A protein surface rich in alanine and leucine poses a chemical problem: it offers few groups for hydrogen bonding, so a partner must fit its shape while also accommodating the polar residues around it. The site considered here, on the flagellar secretion chaperone FliS from Microbacterium, was such a surface, mostly helical and bordered by glutamates and a short loop. The binder was a nanobody. All structures and binding effects described here were predicted by computation, and none was measured in a laboratory.

The target sequence: MPVTTLARAQQEYLEQQVSSATPERLVTMLYDRLLVDVERARVAQQNGDWPSAGTYLTHAQAIIAELSGSLDSGWEGSDGLRGLYTYITGRLIVANVGRDVAATEECGTLIAPLREAWHAAAAALTVS

The starting nanobody: QVQLQESGGGLVQAGGSLRLSCAASGTIFRKIYEGWYRQAPGKERELVASIDSKGNIVYADSVKGRFTISRDNAKNTVYLQMNSLKPEDTAVYYCAVLSLDIGEGPRPDFYWGQGTQVTVSS

This is the structural model for those sequences.
């Protein structure tokens, strides 16, 4: 299974990165993977490959759950961001259960600016 | 603290027009994304229109050609012009803003507005 072998190698790489990464770097890595998953799901859906699309969308949901669970509840902006993660999770479920490529595309258009924001945040911390 | 306040909703006849405004109270530093969402009774909230920091605009298929998103950075306001309204457009409309706050450390903040009712009668 070429996809399975590649997925295993990617998982091992991520495990090494997670153990050594700063919190900001970890978040940017999760967003990078999240956008890849959503794009791969979209392509799989367009090809009628519903099992592969489901795998990517379920993995994207797991990433969102990780991001949501890592939010600091004492931070004013965390409630709004948690609400956005809840919204995205719902759209990912509709995309999968409903075989709805438009819901997948919507997720991508919303995740891309989030990814941009976190990469900008990480870059600001490396400049003193 | 930053709060978003929508205005411009109301009751309108089918075929009519409304213009929604979303104004922020307080300072929002770097706005990365501004959007309009709606939620009809018994339905899930859905994206209507959005504009990102690069000027890329997205519309839901159901509103393309009828709705226009725009912004006025001098007034710190985002607008939704809604033309050719249909009963199916009846919903509570929410504005949303994603910002990057540099002041106390760089992390994104996301804001939802309180919502404004739009009712389109036939």

Numbering runs sequentially along each chain and follows no antibody scheme. Changed residues always belong to the binder, and the residues they touch to the target. Each mutant was built on and compared with the reference, the best design up to that point.

The first mutant had aspartate in place of Tyr33, glycine in place of Leu98 and proline in place of Arg107. Tyr33, in CDR1, had rested on the target's Leu110 and Pro113, while in CDR3 Leu98 had met Leu114 and Arg107 had met Trp75. The predicted consequence for complex formation was a loss. No reliable binding arrangement emerged. Putting a charge against nonpolar residues and deleting a leucine side chain could both have been costly.

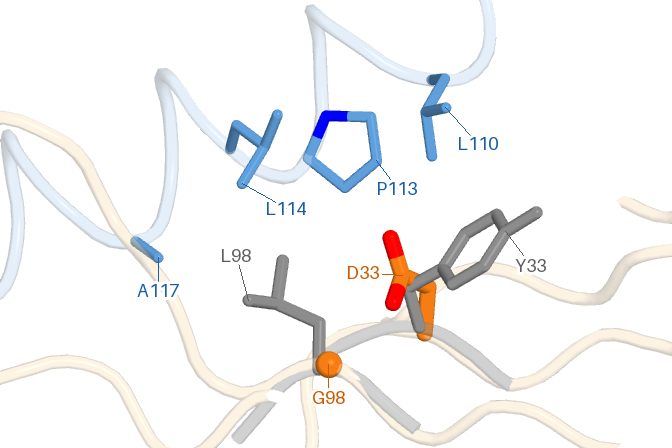
Aspartate at 33 and glycine at 98, laid onto the reference pose near the target's Leu110, Pro113 and Leu114, with old side chains gray, new ones orange and target residues blue. Here and below, any dashes link polar atoms that lie close in one sampled model; the text follows the consensus of the predictions, so the two can differ.

Aspartate in place of Tyr33 was next combined with methionine in place of Leu100 and valine in place of Pro108. Leu100 had covered the target's Ala120 and Ala121, and Pro108 had lain against Ala117 and Trp118. The prediction was reduced binding. The model again could not place the binder with confidence. The shared aspartate was a suspect, though losing a proline might also have loosened CDR3.

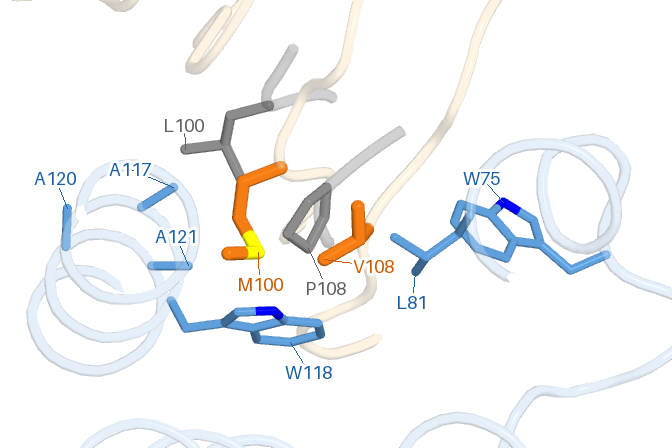
Valine at 108 and methionine at 100 beside the target's Ala117, Trp118, Ala120 and Ala121.

Another mutant had leucine in place of Ile32, leucine in place of Pro106 and lysine in place of Arg107. Ile32, in CDR1, had touched Pro113 and Ala117; Pro106 had covered Ala121, Ala124 and Leu125; Arg107 had leaned on Trp75. Carrying these changes, the binder was predicted to bind worse than the reference. Its position was uncertain. Each change preserved hydrophobicity or charge, which suggested that shape or loop stiffness also mattered.

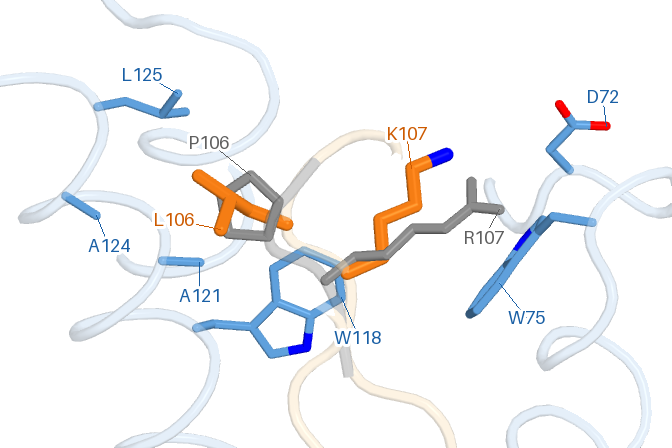
Leucine at 106 and lysine at 107 near the target's Trp75, Ala121, Ala124 and Leu125.

Tyrosine in place of Ile32 was then tried alone, at the position facing Pro113 and Ala117. Against the reference, the predicted advantage went to the mutant by a wide margin. Tyr32 lay against Glu116 and Ala117. A broad ring with a polar tip plausibly suited this boundary between a small alanine and a charged side chain. This mutant became the reference.

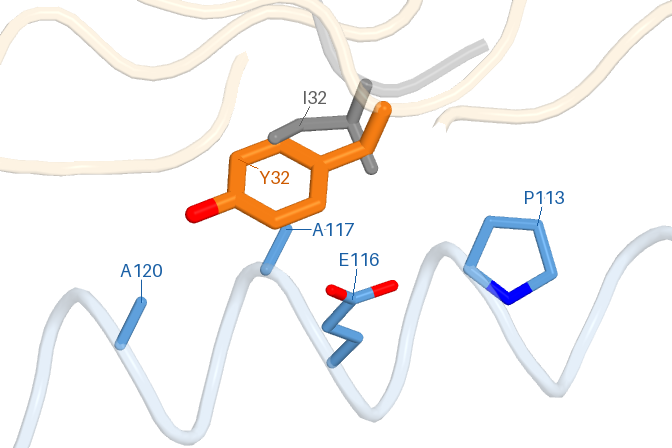
Tyrosine at 32 beside the target's Pro113, Glu116 and Ala117.

Arginine in place of Gly105 altered a CDR3 position that had made no lasting contact. The modelled effect on complex formation was a large loss. Arg105 formed a salt bridge with the target's Glu24, but the binder shifted. Its framework lost the contact between Tyr37 and the target's Tyr87, along with the backbone hydrogen bond from Leu47 to that tyrosine. The salt bridge and some new packing elsewhere apparently did not make up for the displacement.

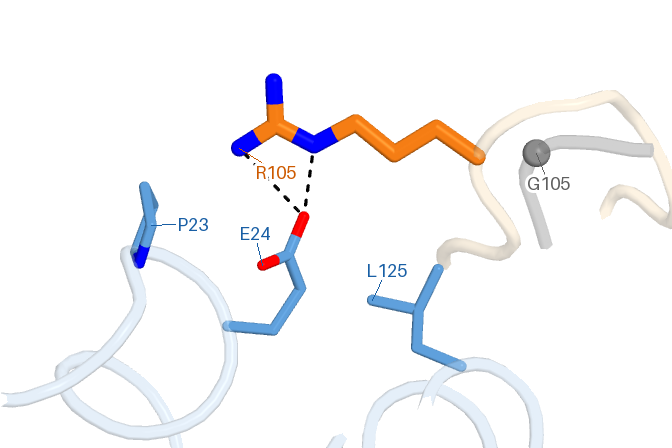
Arginine at 105 near the target's Pro23, Glu24 and Leu125.

The next mutant had leucine in place of Tyr33, asparagine in place of Val58 and glycine in place of Asp109. Tyr33 had covered Leu110 and Pro113, Val58 in CDR2 had grazed Thr109, and Asp109 in CDR3 had hydrogen-bonded to Trp75 and touched Gly77. Predicted binding fell sharply. With no dependable model of the complex, the cause could not be traced to any one change.

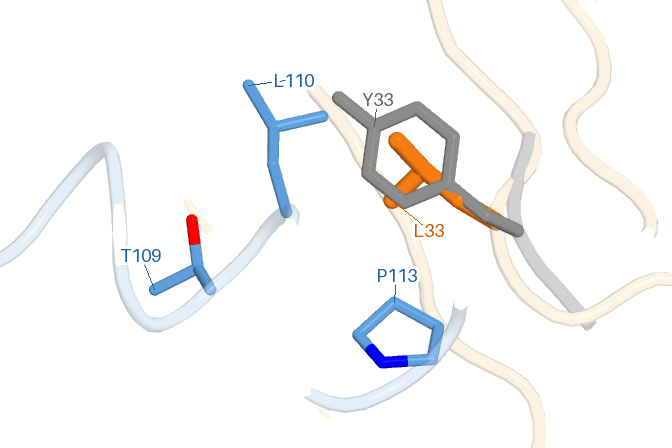
Leucine at 33, laid onto the reference pose by the target's Thr109, Leu110 and Pro113.

Serine in place of Tyr33 came with leucine in place of Arg107 and isoleucine in place of Phe110. Besides the tyrosine's contacts, this affected those of Arg107 with Trp75 and Trp118, and of Phe110, in CDR3, with Gly80, Leu81 and Leu84. This binder was expected to bind far worse than the reference. It docked differently: Ile110 met the target's His59, while Ser33 and Leu107 only brushed Glu66 and Arg33. Removing three large side chains probably left too little to hold it at the original site.

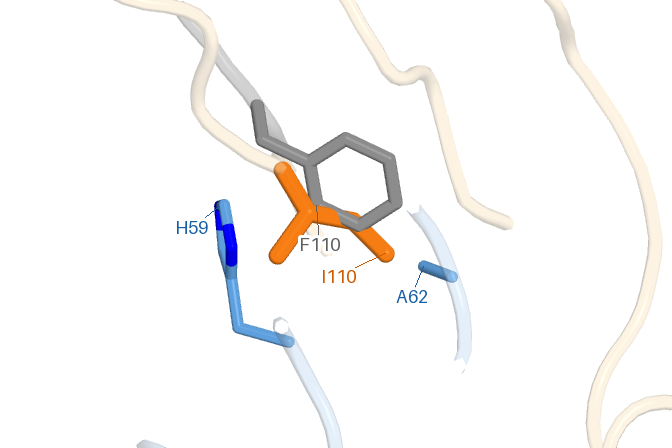
Isoleucine at 110 near the target's His59 and Ala62, with the old binder laid onto the new pose.

Threonine in place of Tyr32, aspartate in place of Tyr33 and glycine in place of Phe110 removed the rings that had faced Glu116 and Ala117, Leu110 and Pro113, and the patch around Leu81. The computed comparison strongly favored the reference. No convincing complex was found, as might follow from stripping so much nonpolar surface.

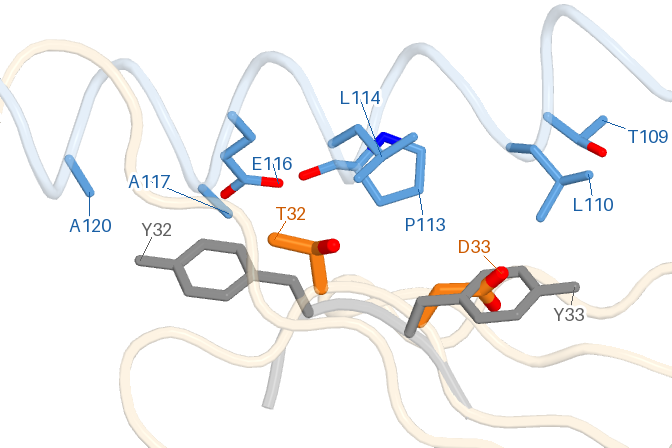
Aspartate at 33 and threonine at 32, laid onto the reference pose along the target's Leu110, Pro113, Glu116 and Ala117.

Glycine in place of Arg30 removed a CDR1 side chain that had formed a salt bridge with Glu116. For predicted complex formation, it made essentially no difference. Gly30 had no regular partner on the target. The salt bridge was probably worth little, as is common for ion pairs exposed to water. The reference kept its arginine.

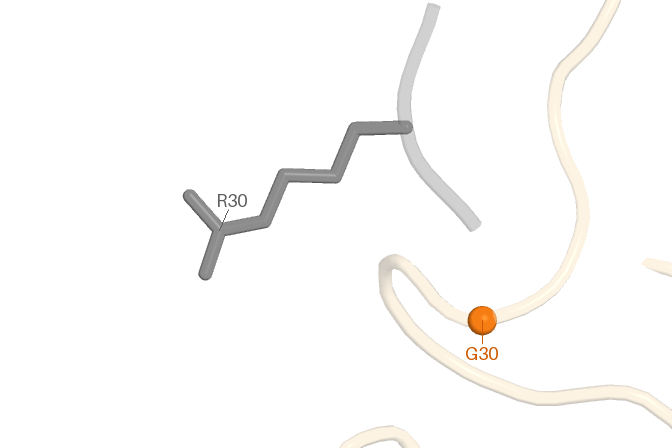
Glycine at 30, with the old binder laid onto the new pose and no target residue near enough to draw.

Three adjacent CDR3 changes followed: leucine in place of Pro108, leucine in place of Asp109 and tyrosine in place of Phe110. The old residues had together touched Ala117, Trp118, the Trp75 loop and the Leu81 patch. The prediction was greatly reduced binding. The binder had no well-defined placement. An altered loop shape or a hydroxyl pushed among leucines could have been responsible.

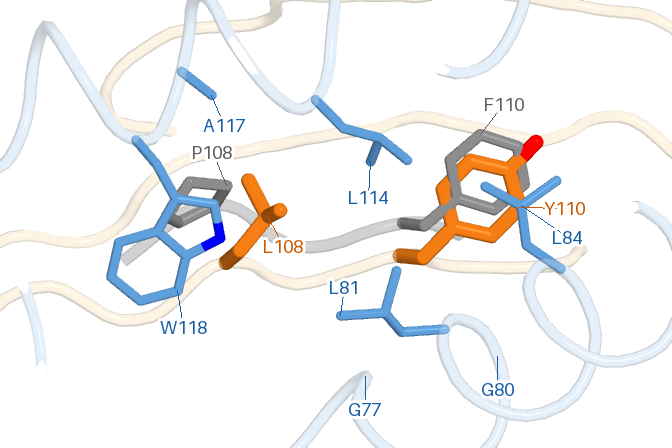
Leucine at 108 and tyrosine at 110 among the target's Gly80, Leu81, Leu84, Ala117 and Trp118.

Leucine in place of Phe110 then tested the contact with Gly80, Leu81 and Leu84 in isolation. With this change, the binder was modelled as binding much worse than the reference. Leu110 of the binder reached only Gly80, and the binder slid, losing the contact of Tyr33 with the target's Leu110 and the backbone hydrogen bond to Tyr87. Hydrophobicity alone seemed insufficient; the patch appeared to need the size and flat shape of phenylalanine.

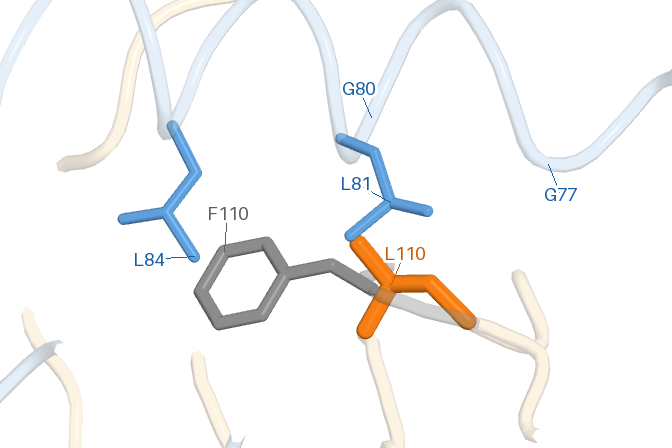
Leucine at 110 facing the target's Gly80, Leu81 and Leu84.

Leucine in place of Tyr33 and glycine in place of Asp109 returned, now with arginine in place of Glu104. Tyr33 had covered Leu110 and Pro113, Asp109 had hydrogen-bonded to Trp75, and Glu104 in CDR3 had lacked a stable partner. Here the predicted advantage lay with the mutant. Leu33 kept the tyrosine's contacts, Arg104 stayed free, and Gly109 only skimmed the target's loop. New backbone hydrogen bonds joined the binder's Val2 to Glu76, Pro108 to Trp75, and Phe110 to Gly77. Glycine may have let the backbones approach, and shedding two negative charges may have suited an acidic site. Neither idea was tested alone, and the same leucine and glycine had fared badly alongside Asn58. All three changes entered the reference.

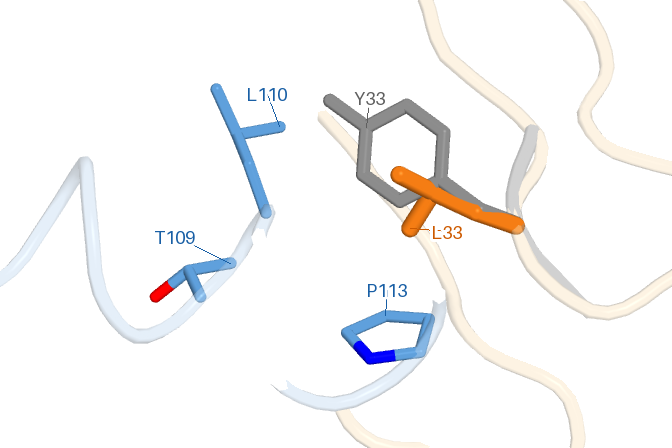
Leucine at 33 against the target's Thr109, Leu110 and Pro113.

Isoleucine in place of Tyr32, phenylalanine in place of Leu33 and alanine in place of Gly109 altered the contacts with Glu116 and Ala117, with Leu110 and Pro113, and with the Trp75 loop. The computed result was a large loss in complex formation. Ile32 kept only Ala117, Phe33 kept only Pro113, and Ala109 pressed on Gly77. The binder's Tyr111 lost its hydrogen bond to the backbone of Glu76, and its Asp101 came near that like-charged residue. Undoing the earlier gain at 32 probably contributed, and the added methyl may have disturbed the loop.

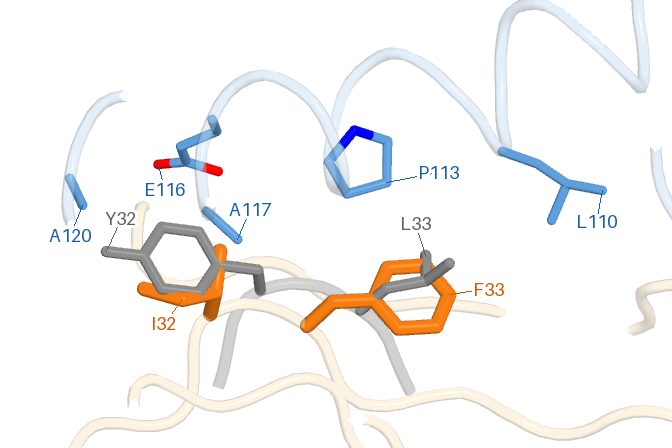
Isoleucine at 32 and phenylalanine at 33 by the target's Leu110, Pro113, Glu116 and Ala117.

The next mutant had lysine in place of Ser53, asparagine in place of Val58 and arginine in place of Gly105. In CDR2, Ser53 had grazed Glu116 and Val58 had rested on Thr109; Gly105 had no partner. The prediction was enhanced binding. Lys53 made no persistent contact, Asn58 stayed on Thr109, and Arg105 again paired with Glu24, this time with the framework still seated on Tyr87. Perhaps the new backbone hydrogen bonds steadied the binder enough to accept this salt bridge, although no change was isolated. All three were carried forward.

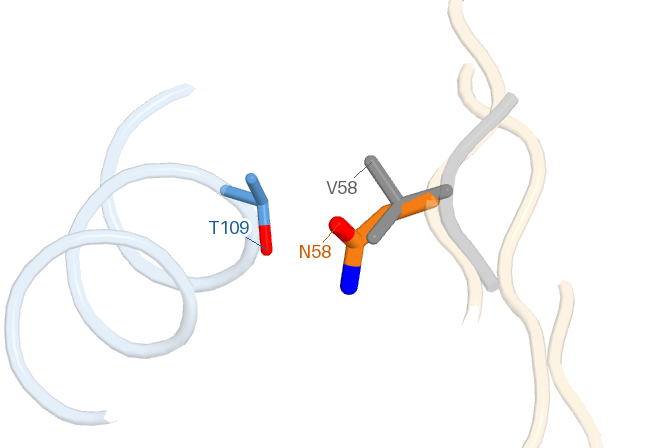
Asparagine at 58 next to the target's Thr109.

Isoleucine in place of Asp52 was combined with leucine in place of Pro106 and lysine in place of Tyr111. Asp52, in CDR2, had brushed Pro113. Pro106 had covered Ala121, Ala124 and Leu125, and Tyr111, in CDR3, had lain on Glu76 and Gly77, hydrogen-bonding to the backbone of Glu76. This binder was predicted to bind far worse than the reference. Ile52 met Pro113 and Lys111 formed a salt bridge with Glu76, but Leu106 barely reached the two alanines. The binder's Leu33 also left Leu110, and its Leu100 left Ala120. The lost packing seemingly outweighed the new contacts.

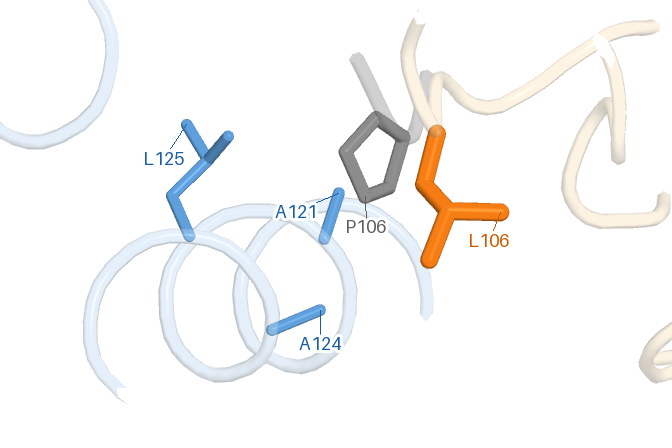
Leucine at 106 near the target's Ala121, Ala124 and Leu125.

The best design overall therefore carried Tyr32, Leu33, Lys53, Asn58, Arg104, Arg105 and Gly109. It was predicted to bind far better than the starting nanobody, with a confidently modelled interface.

Its sequence: QVQLQESGGGLVQAGGSLRLSCAASGTIFRKYLEGWYRQAPGKERELVASIDKKGNINYADSVKGRFTISRDNAKNTVYLQMNSLKPEDTAVYYCAVLSLDIGRRPRPGFYWGQGTQVTVSS

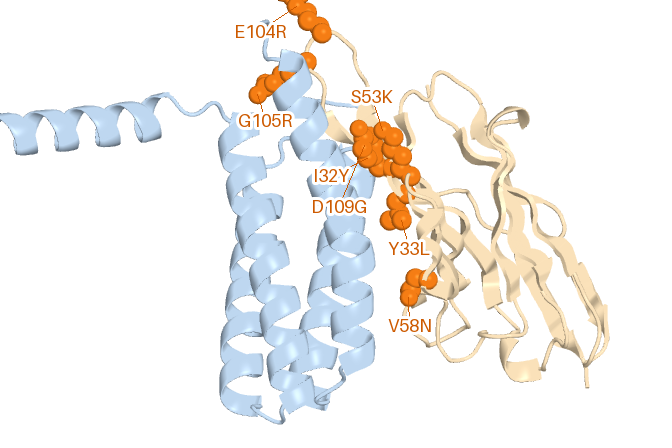
The final complex, with the target pale blue, the binder pale orange and the side chains that differ from the start as orange spheres.

The predictions favored a binder that covered the target's helix from Leu110 to Leu125 with closely fitted, largely nonpolar side chains: tyrosine at 32, leucine or tyrosine at 33, leucines at 98 and 100, and prolines at 106 and 108. They also favored phenylalanine at 110 on the target's Leu81 patch, and framework residues Tyr37 and Leu47 against its Tyr87. Only the preferences at 32 and 110 among these rested on single changes. At the target's Trp75 loop, the best design used Arg107, Tyr111 and backbone hydrogen bonds around a glycine at 109.

Positive charge at the rim, as in the binder's Arg105 with Glu24 and Lys54 with Glu116, appeared acceptable while the central packing held. The predictions argued against aspartate or serine at 33, replacing either proline or Phe110, and gaining a salt bridge at the cost of that packing.